Side-chain changes in a nanobody against a Tat pathway signal protein

The target, a Tat pathway signal protein from Roseobacteraceae, or possibly one domain of it: MKRLLTTACLSVLLSTSWAAAQDITISLELNRASASSEGGCQVVFFGQNGLDQDFEEVTWRLAVFGADGVFRNLLALPLGSLSAGKRRVVQYNLPSACSELSEIIVNDVASCKLAGAPDATSDVCLSQLTVTTRTEIGFGL

The starting binder, a 115-residue nanobody: QLQLVESGGGLVQAGGSMRLSCAASRNVSNYIMGWHRQAPGKQRELVAKIFNGFSAVADSVKGRFTISRDNTKNTVYLQMNSLKVEDTAVYYCAANDRSYGRPYWGQGTQVTVSS

This is the structural model for those sequences.
Amino acid sequence: MKRLLTTACLSVLLSTSWAAAQDITISLELNRASASSEGGCQVVFFGQNGLDQDFEEVTWRLAVFGADGVFRNLLALPLGSLSAGKRRVVQYNLPSACSELSEIIVNDVASCKLAGAPDATSDVCLSQLTVTTRTEIGFGL
Amino acid sequence: QLQLVESGGGLVQAGGSMRLSCAASRNVSNYIMGWHRQAPGKQRELVAKIFNGFSAVADSVKGRFTISRDNTKNTVYLQMNSLKVEDTAVYYCAANDRSYGRPYWGQGTQVTVSS
């Protein structure tokens, strides 16, 4: 007869309320740029709404520049609905190789809709925006 | 290039108040300005930040510390009230560019809270 000592591990889920401390910005990070299987550049954007406001829809337009300094194309960056503290990843395959790209900039805001606010300020998604890169490709405003 | 100079630190009794100042060598209206602190043997931690009329403080100092700025003087302030011994640290002013993550740091000012 085997004694089954079920140690009831009451490792109760730490209900960690990761309600992030209120921040004052929306952040975008060019998190990764790596060769794609199609010969282009796979880019990964990481976004976070650090504001205490909920967004029904957030989209930027990005401008992509080549290593020669010449504009290549616009790229829509949709984060969709973006509640306070929400983080989101968006991935793209660009047709140019990563070595052929120099910089991506936030060209303008395509959509910035606050949830439930009839007088939502249209410039919050730009005025409180920060950008960074972890890659050799520049990411700027 | 951009230089940040903190002042106003020193010795204060627990329960007391102190105001730190950070003077910038040029216009910083387009920077996210902040205060960080580092206690002995601890990692540097964010205390407060301010940009475009938005501000936030760390949970550990909420209700006690207030960040403000005077753009005409290129100066950022940290008002510290109800000070505790655990607030003892070197306090650093920081300025972050909104692009490319180019932080600037001051040299720090010591704050010592005695019981």
């Amino acid at each position: 007869m085997k004694r089954l000592l079920t140690t009831a591990c009451l490792s109760v889920l730490l209900s960690t309320s990761w309600a992030a401390a209120q921040d004052i910005t929306i952040s975008l990070e060019l998190n990764r740029a790596s060769a794609s299987s199609e010969g282009g550049c796979q880019v990964v954007f990481f976004g976070q709404n650090g504001l205490d406001q909920d967004f029904e829809e957030v989209t930027w337009r990005l401008a992509v520049f080549g290593a020669d300094g010449v504009f290549r194309n616009l790229l829509a960056l949709p984060l969709g609905s973006l509640s306070a503290g929400k983080r989101r990843v968006v991935q793209y395959n660009l047709p140019s190789a990563c070595s052929e790209l120099s910089e991506i900039i936030v060209n303008d805001v395509a959509s910035c809709k606050l949830a439930g606010a009839p007088d939502a300020t249209s410039d919050v998604c730009l005025s409180q925006l920060t950008v960074t890169t972890r890659t050799e490709i520049g990411f700027g405003l | 290039q951009l230089q940040l100079v903190e002042s106003g630190g020193g010795l204060v009794q627990a329960g007391g108040s102190m105001r730190l100042s950070c003077a910038a060598s040029r216009n910083v209206s387009n920077y996210i300005m902040g205060w960080h602190r580092q206690a002995p043997g601890k990692q540097r931690e964010l205390v407060a930040k301010i940009f475009n009329g938005f501000s936030a403080v760390a949970d550990s100092v909420k209700g006690r510390f207030t960040i403000s700025r005077d753009n005409t003087k290129n100066t950022v302030y940290l008002q510290m009230n109800s000070l505790k011994v655990e607030d003892t640290a070197v306090y650093y002013c920081a300025a972050n560019d909104r692009s490319y993550g180019r932080p600037y740091w001051g040299q720090g000012t010591q704050v010592t809270v005695s019981s």

The site comprised target residues A21 to T25, L51 and Q53, a helix and strand running from V124 to T132, and the chain's end at L141. All structures and binding outcomes here were predicted by computer, and none was measured. Numbering is sequential along each chain and follows no antibody scheme.

In the binder's CDR2 loop, K49 formed a salt bridge with target D23, N52 hydrogen-bonded to target S127 and Q128, and F51 and F54 rested against that same glutamine. In CDR3, R98, S99 and Y100 met the target's strand and chain end. Each design was made from the best one so far, called the template, and compared with it.

F54L/R98V/Y100N appeared to impair predicted binding severely. In the template, binder F54 lay against target I24, L51 and Q128, R98 hydrogen-bonded to the backbone of target L126, S127 and L129, and Y100 hydrogen-bonded to target E103. The shorter replacements may have failed to reach these partners, but no reliable complex emerged to show which loss mattered.

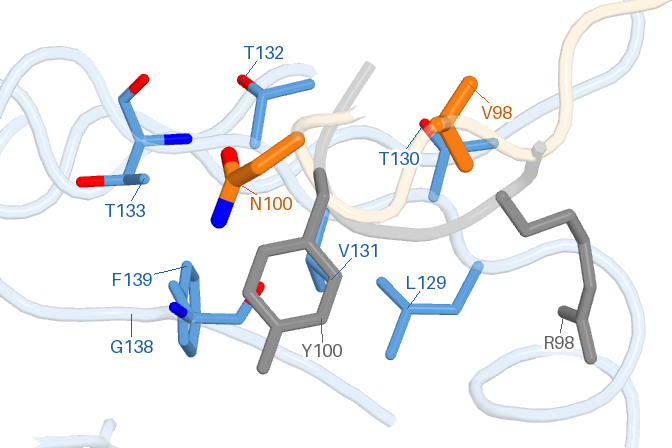
R98V and Y100N laid onto the template's pose near target L129 to T133, with old side chains gray, new ones orange and target residues blue. Throughout, dashed lines are the polar contacts of just the one model drawn; the discussion ignores those that don't recur across predictions.

Relative to the template, F54Q/S55G/S99H seemed to strongly disfavor complex formation in the prediction. Binder S55 had only grazed target I24, while S99 had hydrogen-bonded to the backbone of target L141. The design could not be placed with confidence, and a lost aromatic ring, a more flexible loop or a bulky histidine could each have contributed.

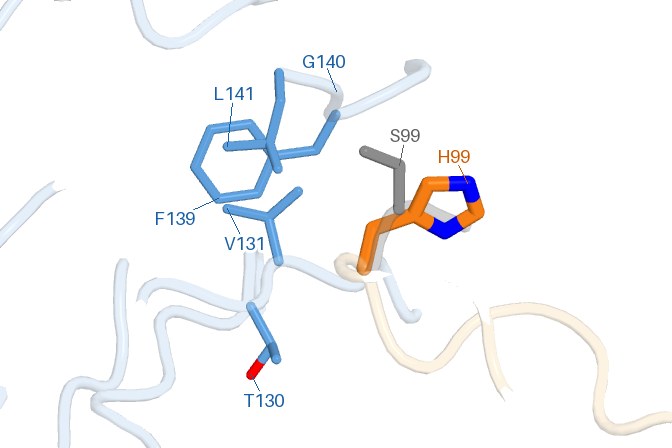
S99H laid onto the template's pose, beside target T130, V131 and F139 to L141.

With F51Q, predicted binding came out stronger than for the template. Phenylalanine had simply leaned on target Q128. Glutamine kept that contact, hydrogen-bonded to the backbone of target S127, and bonded to Q128 through its own backbone. Binder F54 also gained packing against target Q53 and V124, so the benefit may have come partly from a better-seated CDR2. This design became the template.

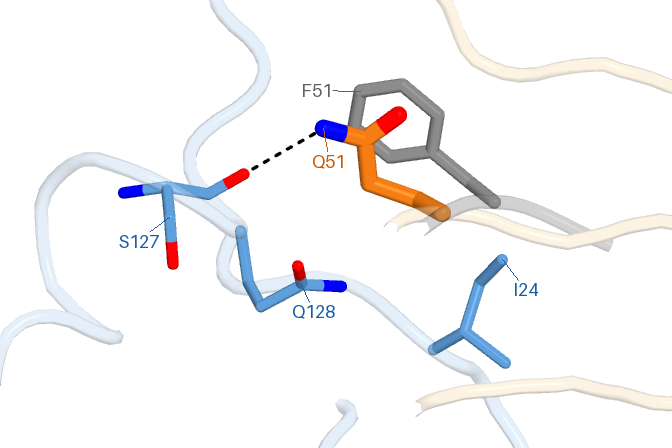
F51Q with target I24, S127 and Q128.

Once Q51S/F54W/R98K was swapped in, the nanobody ended up a far weaker binder by prediction, with no dependable pose. Serine may have been too short to reach target S127, and tryptophan too large for the space by target I24 and L51. Lysine kept the positive charge but lacked arginine's branched array of hydrogen-bond donors.

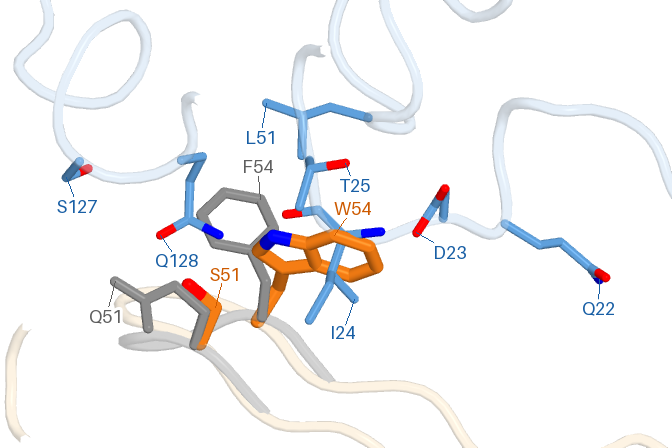
F54W and Q51S laid onto the template's pose, near target I24, L51, S127 and Q128.

V57Y appeared to have essentially no effect on predicted binding. Neither valine nor tyrosine made a lasting contact with the target from this CDR2 position, which probably explained why the larger side chain was tolerated. The template was retained.

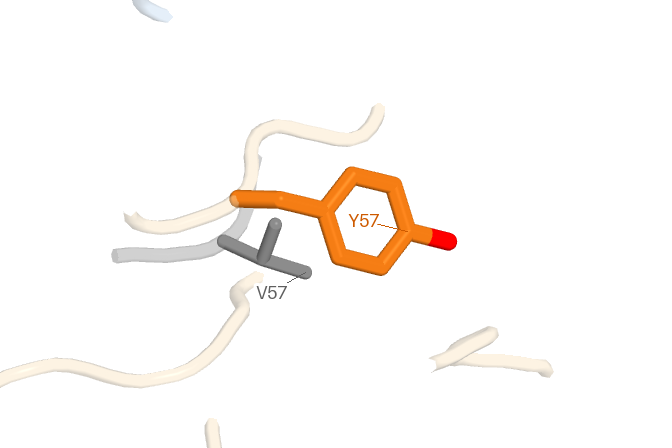
V57Y, with no target residue near enough to be drawn.

Compared with the template, V57Y/N96Q/Y100L seemed to favor formation of the modelled complex. Binder Y100 had hydrogen-bonded to target E103, paired backbones with V131 and lain along G138 to G140. In a shifted pose, leucine instead packed against target T130 and T132, whose methyl groups can suit an aliphatic partner, and binder S99 lost its bond to target L141. Binder positions 57 and 96 made no steady contact before or after, so Y100L was a plausible cause, though it was never tested alone. All three changes entered the template.

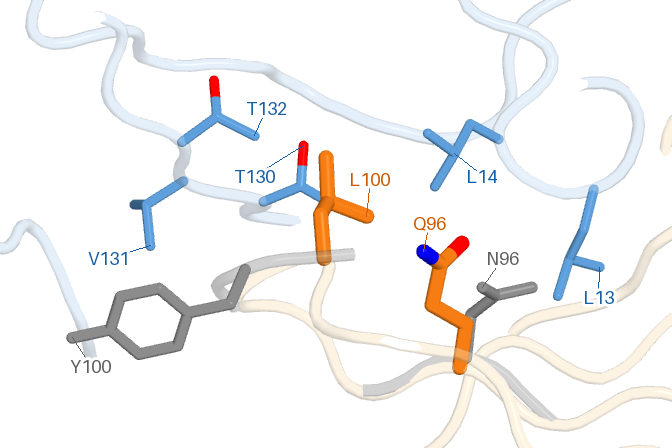
Y100L and N96Q near target L13, L14 and T130 to T132, with the old binder laid onto the new pose.

With F54W/A56L/R98E, computed binding came out far weaker than for the template, and no trustworthy pose was found. Glutamate could not donate the hydrogen bonds that binder R98 had offered the backbone of target L126 and L129. The other changes added bulk near target I24, which binder A56 had only brushed, so crowding was also possible.

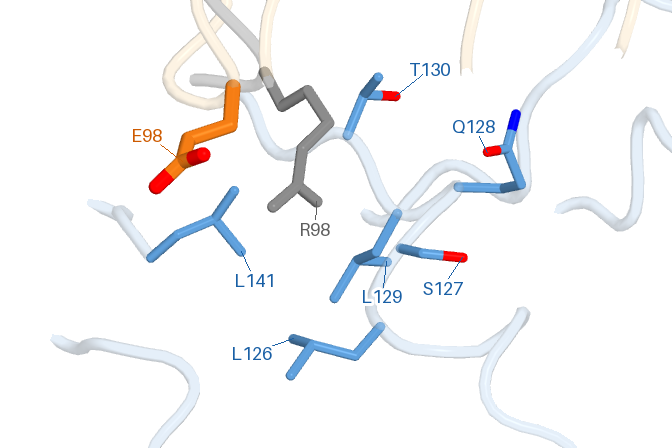
R98E laid onto the template's pose, beside target L126 to T130 and L141.

Swapping in F54L alone left the nanobody a weaker predicted binder. The pose shifted, and leucine kept contact with target I24 and Q128 but lost L51 and V124. Hydrophobic character was apparently not enough, as the broad phenyl ring had spanned a patch that leucine only partly covered. F54 was kept.

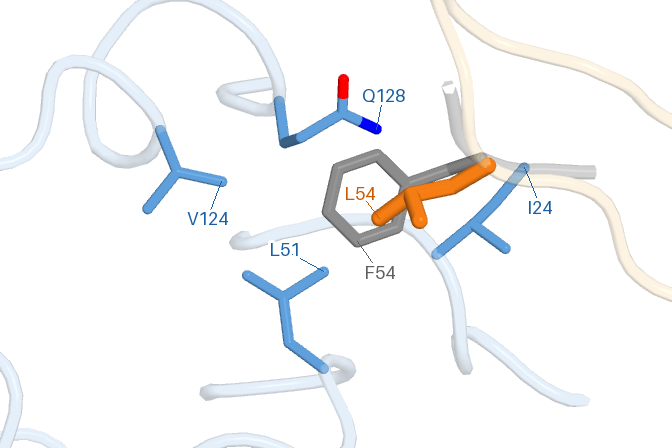
F54L among target I24, L51, V124 and Q128.

S99G appeared to impair modelled binding greatly, leaving no credible pose. Binder S99 had only skimmed target V131, G140 and L141 in this template, so its contacts did not explain the loss. One possibility was that glycine loosened the CDR3 backbone next to R98.

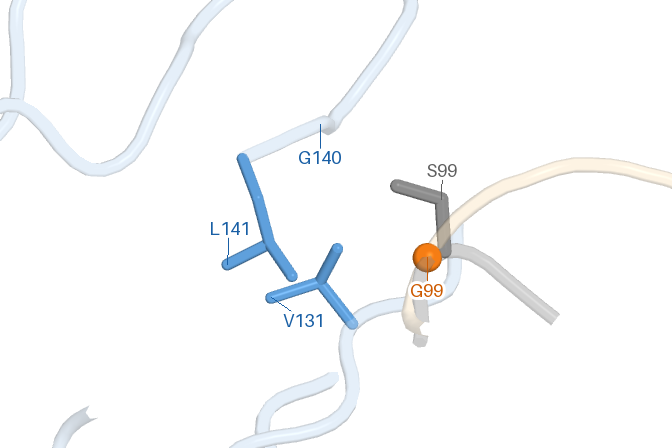
S99G laid onto the template's pose, with target V131, G140 and L141.

Relative to the template, R98Q seemed to disfavor the predicted complex heavily, and the nanobody could not be reliably positioned. Arginine had bonded to the backbone of target L126 and L129 while lying against L129, T130 and L141. Glutamine can also donate hydrogen bonds, but it is shorter and neutral, which suggested that reach, charge or both mattered.

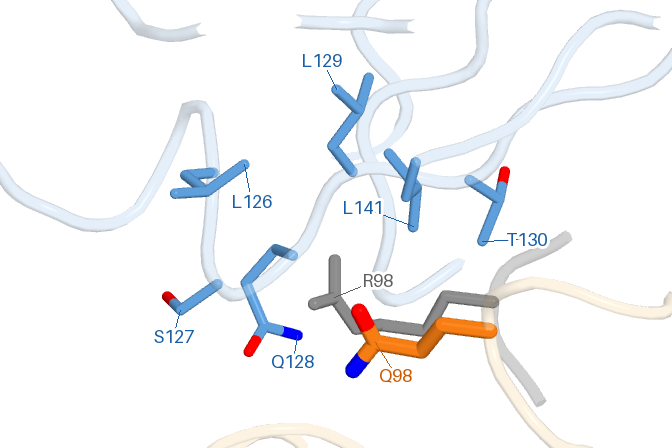
R98Q laid onto the template's pose, near target L126 to T130 and L141.

With F54Y/R98L/S99M, expected binding came out much weaker than for the template. Tyrosine added a hydroxyl to a ring that had faced hydrophobic target I24, L51 and V124, leucine removed the donors of binder R98, and methionine added bulk near target G140. With no convincing pose, these effects could not be separated.

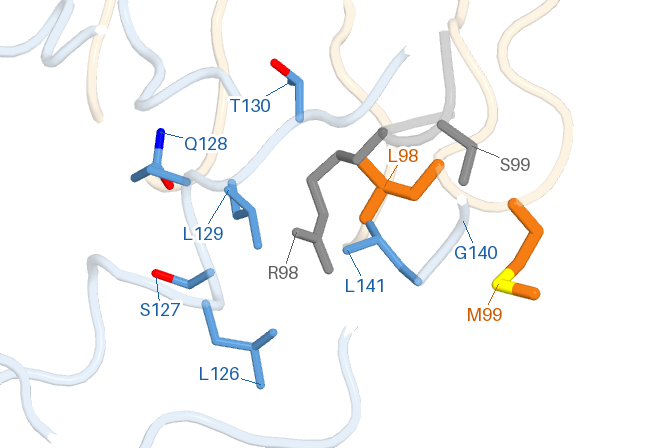
R98L and S99M laid onto the template's pose, by target L126 to T130, G140 and L141.

After I32Y/Q51Y/R98M was swapped in, the nanobody ended up a much weaker binder in the computation, its placement uncertain. I32, in CDR1, had lightly touched target I24, T25 and T130, and binder Q51 had bonded to target S127 and Q128. Tyrosines may have crowded that region, while methionine could not replace arginine's side-chain hydrogen bonds.

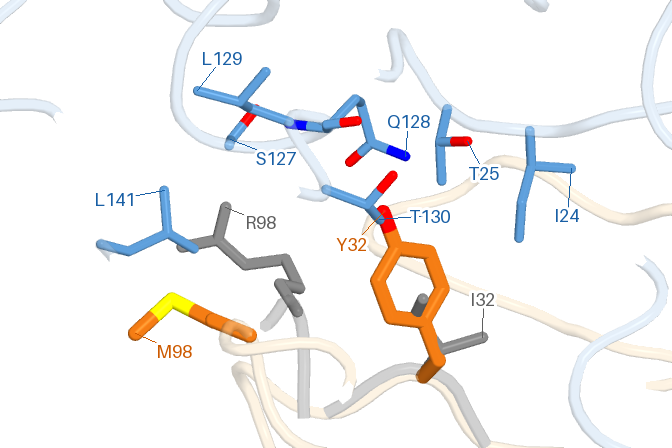
R98M and I32Y laid onto the template's pose, near target I24, T25, S127 to T130 and L141.

Q51L appeared to improve predicted binding. In a shifted pose, leucine gave up the hydrogen bond to target S127 but still packed against Q128 and bonded to it through the binder's backbone. The glutamine amide was therefore apparently dispensable. The contacts did not explain the gain, although leucine costs less to remove from water than an amide does. This design became the template.

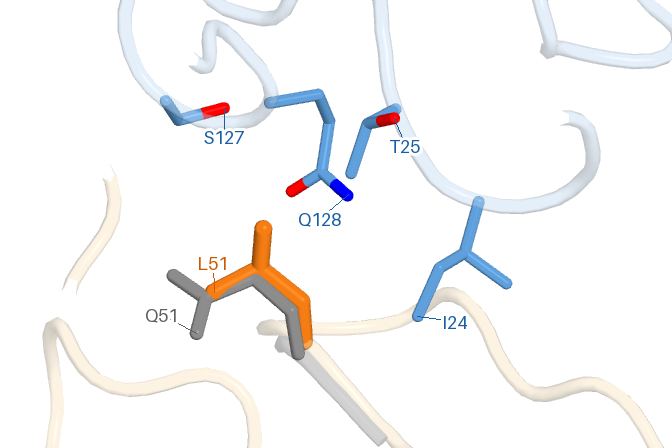
Q51L with target I24, T25, S127 and Q128.

Against this template, I32V/L51T/L100E seemed to sharply disfavor complex formation, and the prediction gave no firm pose. Valine and threonine shortened the binder side chains near target I24 and Q128, respectively. Glutamate brought a charge to where leucine had lain on target T130 and T132. Any of these could have spoiled the fit.

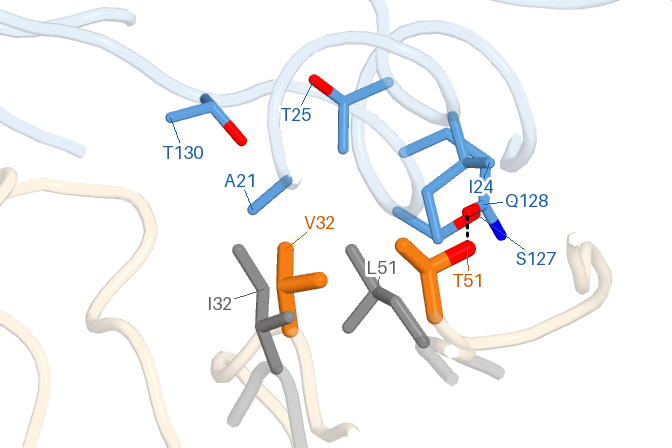
Binder changes L51T and I32V near target I24, T25, Q128 and T130.

With R98S, modelled binding came out far weaker than for the template. The pose shifted, and binder L51 gained contact with target I24. Serine still touched target T130 and kept the backbone pairing with V131, but the bonds to L126 and L129 and the contact with L141 were gone. Much of arginine's value thus seemed to lie in what its long side chain reached.

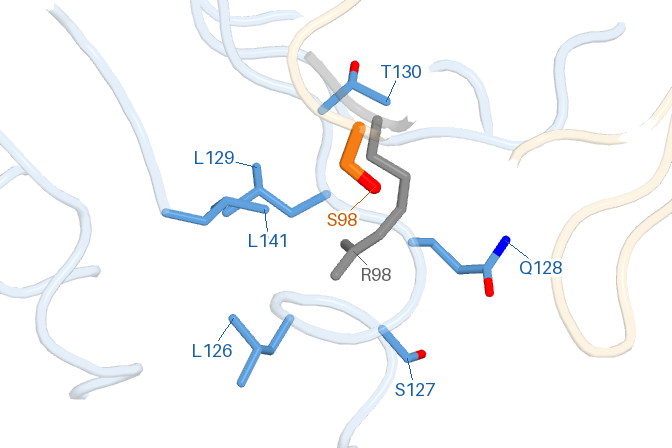
R98S beside target L126 to T130 and L141.

Swapping in K49G made the nanobody a far weaker predicted binder. In this template, binder K49 rested on target I24 and no longer showed its original salt bridge to D23. Glycine made no steady contact, and the pose moved. The cost may have reflected lost packing by lysine's hydrocarbon stem, or a less stable CDR2.

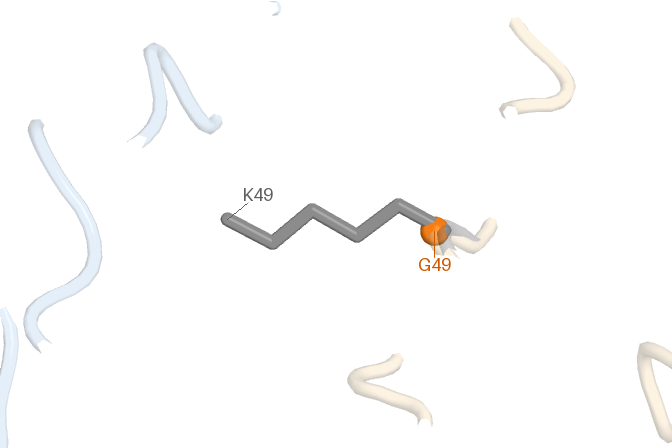
K49G, with the old binder laid onto the new pose and no target residue near enough to be drawn.

R98M appeared to impair computed binding severely, and no reliable complex was obtained. Methionine is long and flexible enough that it might have packed against target T130 and L141, but its side chain had no donors for the backbone of L126 and L129. Length without arginine's polar, charged tip seemed insufficient.

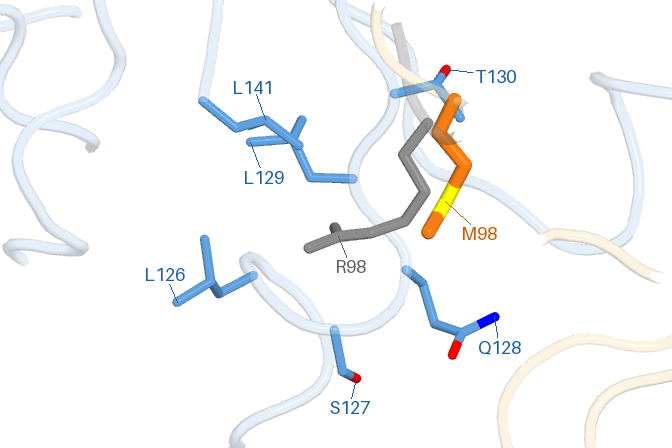
R98M laid onto the template's pose, with target L126 to T130 and L141.

The best design overall carried F51L/V57Y/N96Q/Y100L, had a confidently modelled interface, and was predicted to bind far better than the start: QLQLVESGGGLVQAGGSMRLSCAASRNVSNYIMGWHRQAPGKQRELVAKILNGFSAYADSVKGRFTISRDNTKNTVYLQMNSLKVEDTAVYYCAAQDRSLGRPYWGQGTQVTVSS

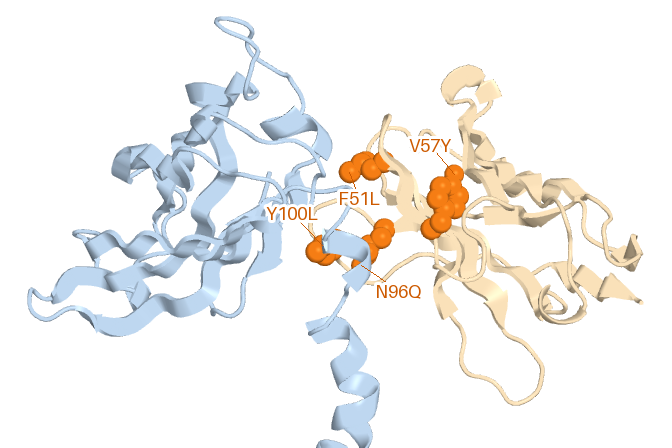
The whole final complex, with the target pale blue, the binder pale orange and the side chains that differ from the start as orange spheres.

The predictions favored a binder that combined hydrogen bonds to the target's backbone with nonpolar packing nearby. In CDR3, they favored arginine at 98, reaching the backbone of target L126 and L129, with serine kept at 99. Leucine at 100 sat well on target T130 and T132, although its benefit was seen only alongside other changes. In CDR2, they favored phenylalanine at 54 across target I24, L51, Q53, V124 and Q128, and lysine at 49 against target I24. At binder position 51, facing target Q128, leucine ranked above glutamine, and glutamine above phenylalanine. Binder N52 kept its bonds to target S127 and Q128 but was never varied, while position 57 accepted valine or tyrosine.

The changes to avoid, by these predictions, were glutamine, serine or methionine at binder position 98, glycine at 49 or 99 and, less severely, leucine at 54. Other replacements, including larger rings at 32, 51 or 54 and a negative charge at 98 or 100, fared badly in combinations, so their individual costs remained uncertain.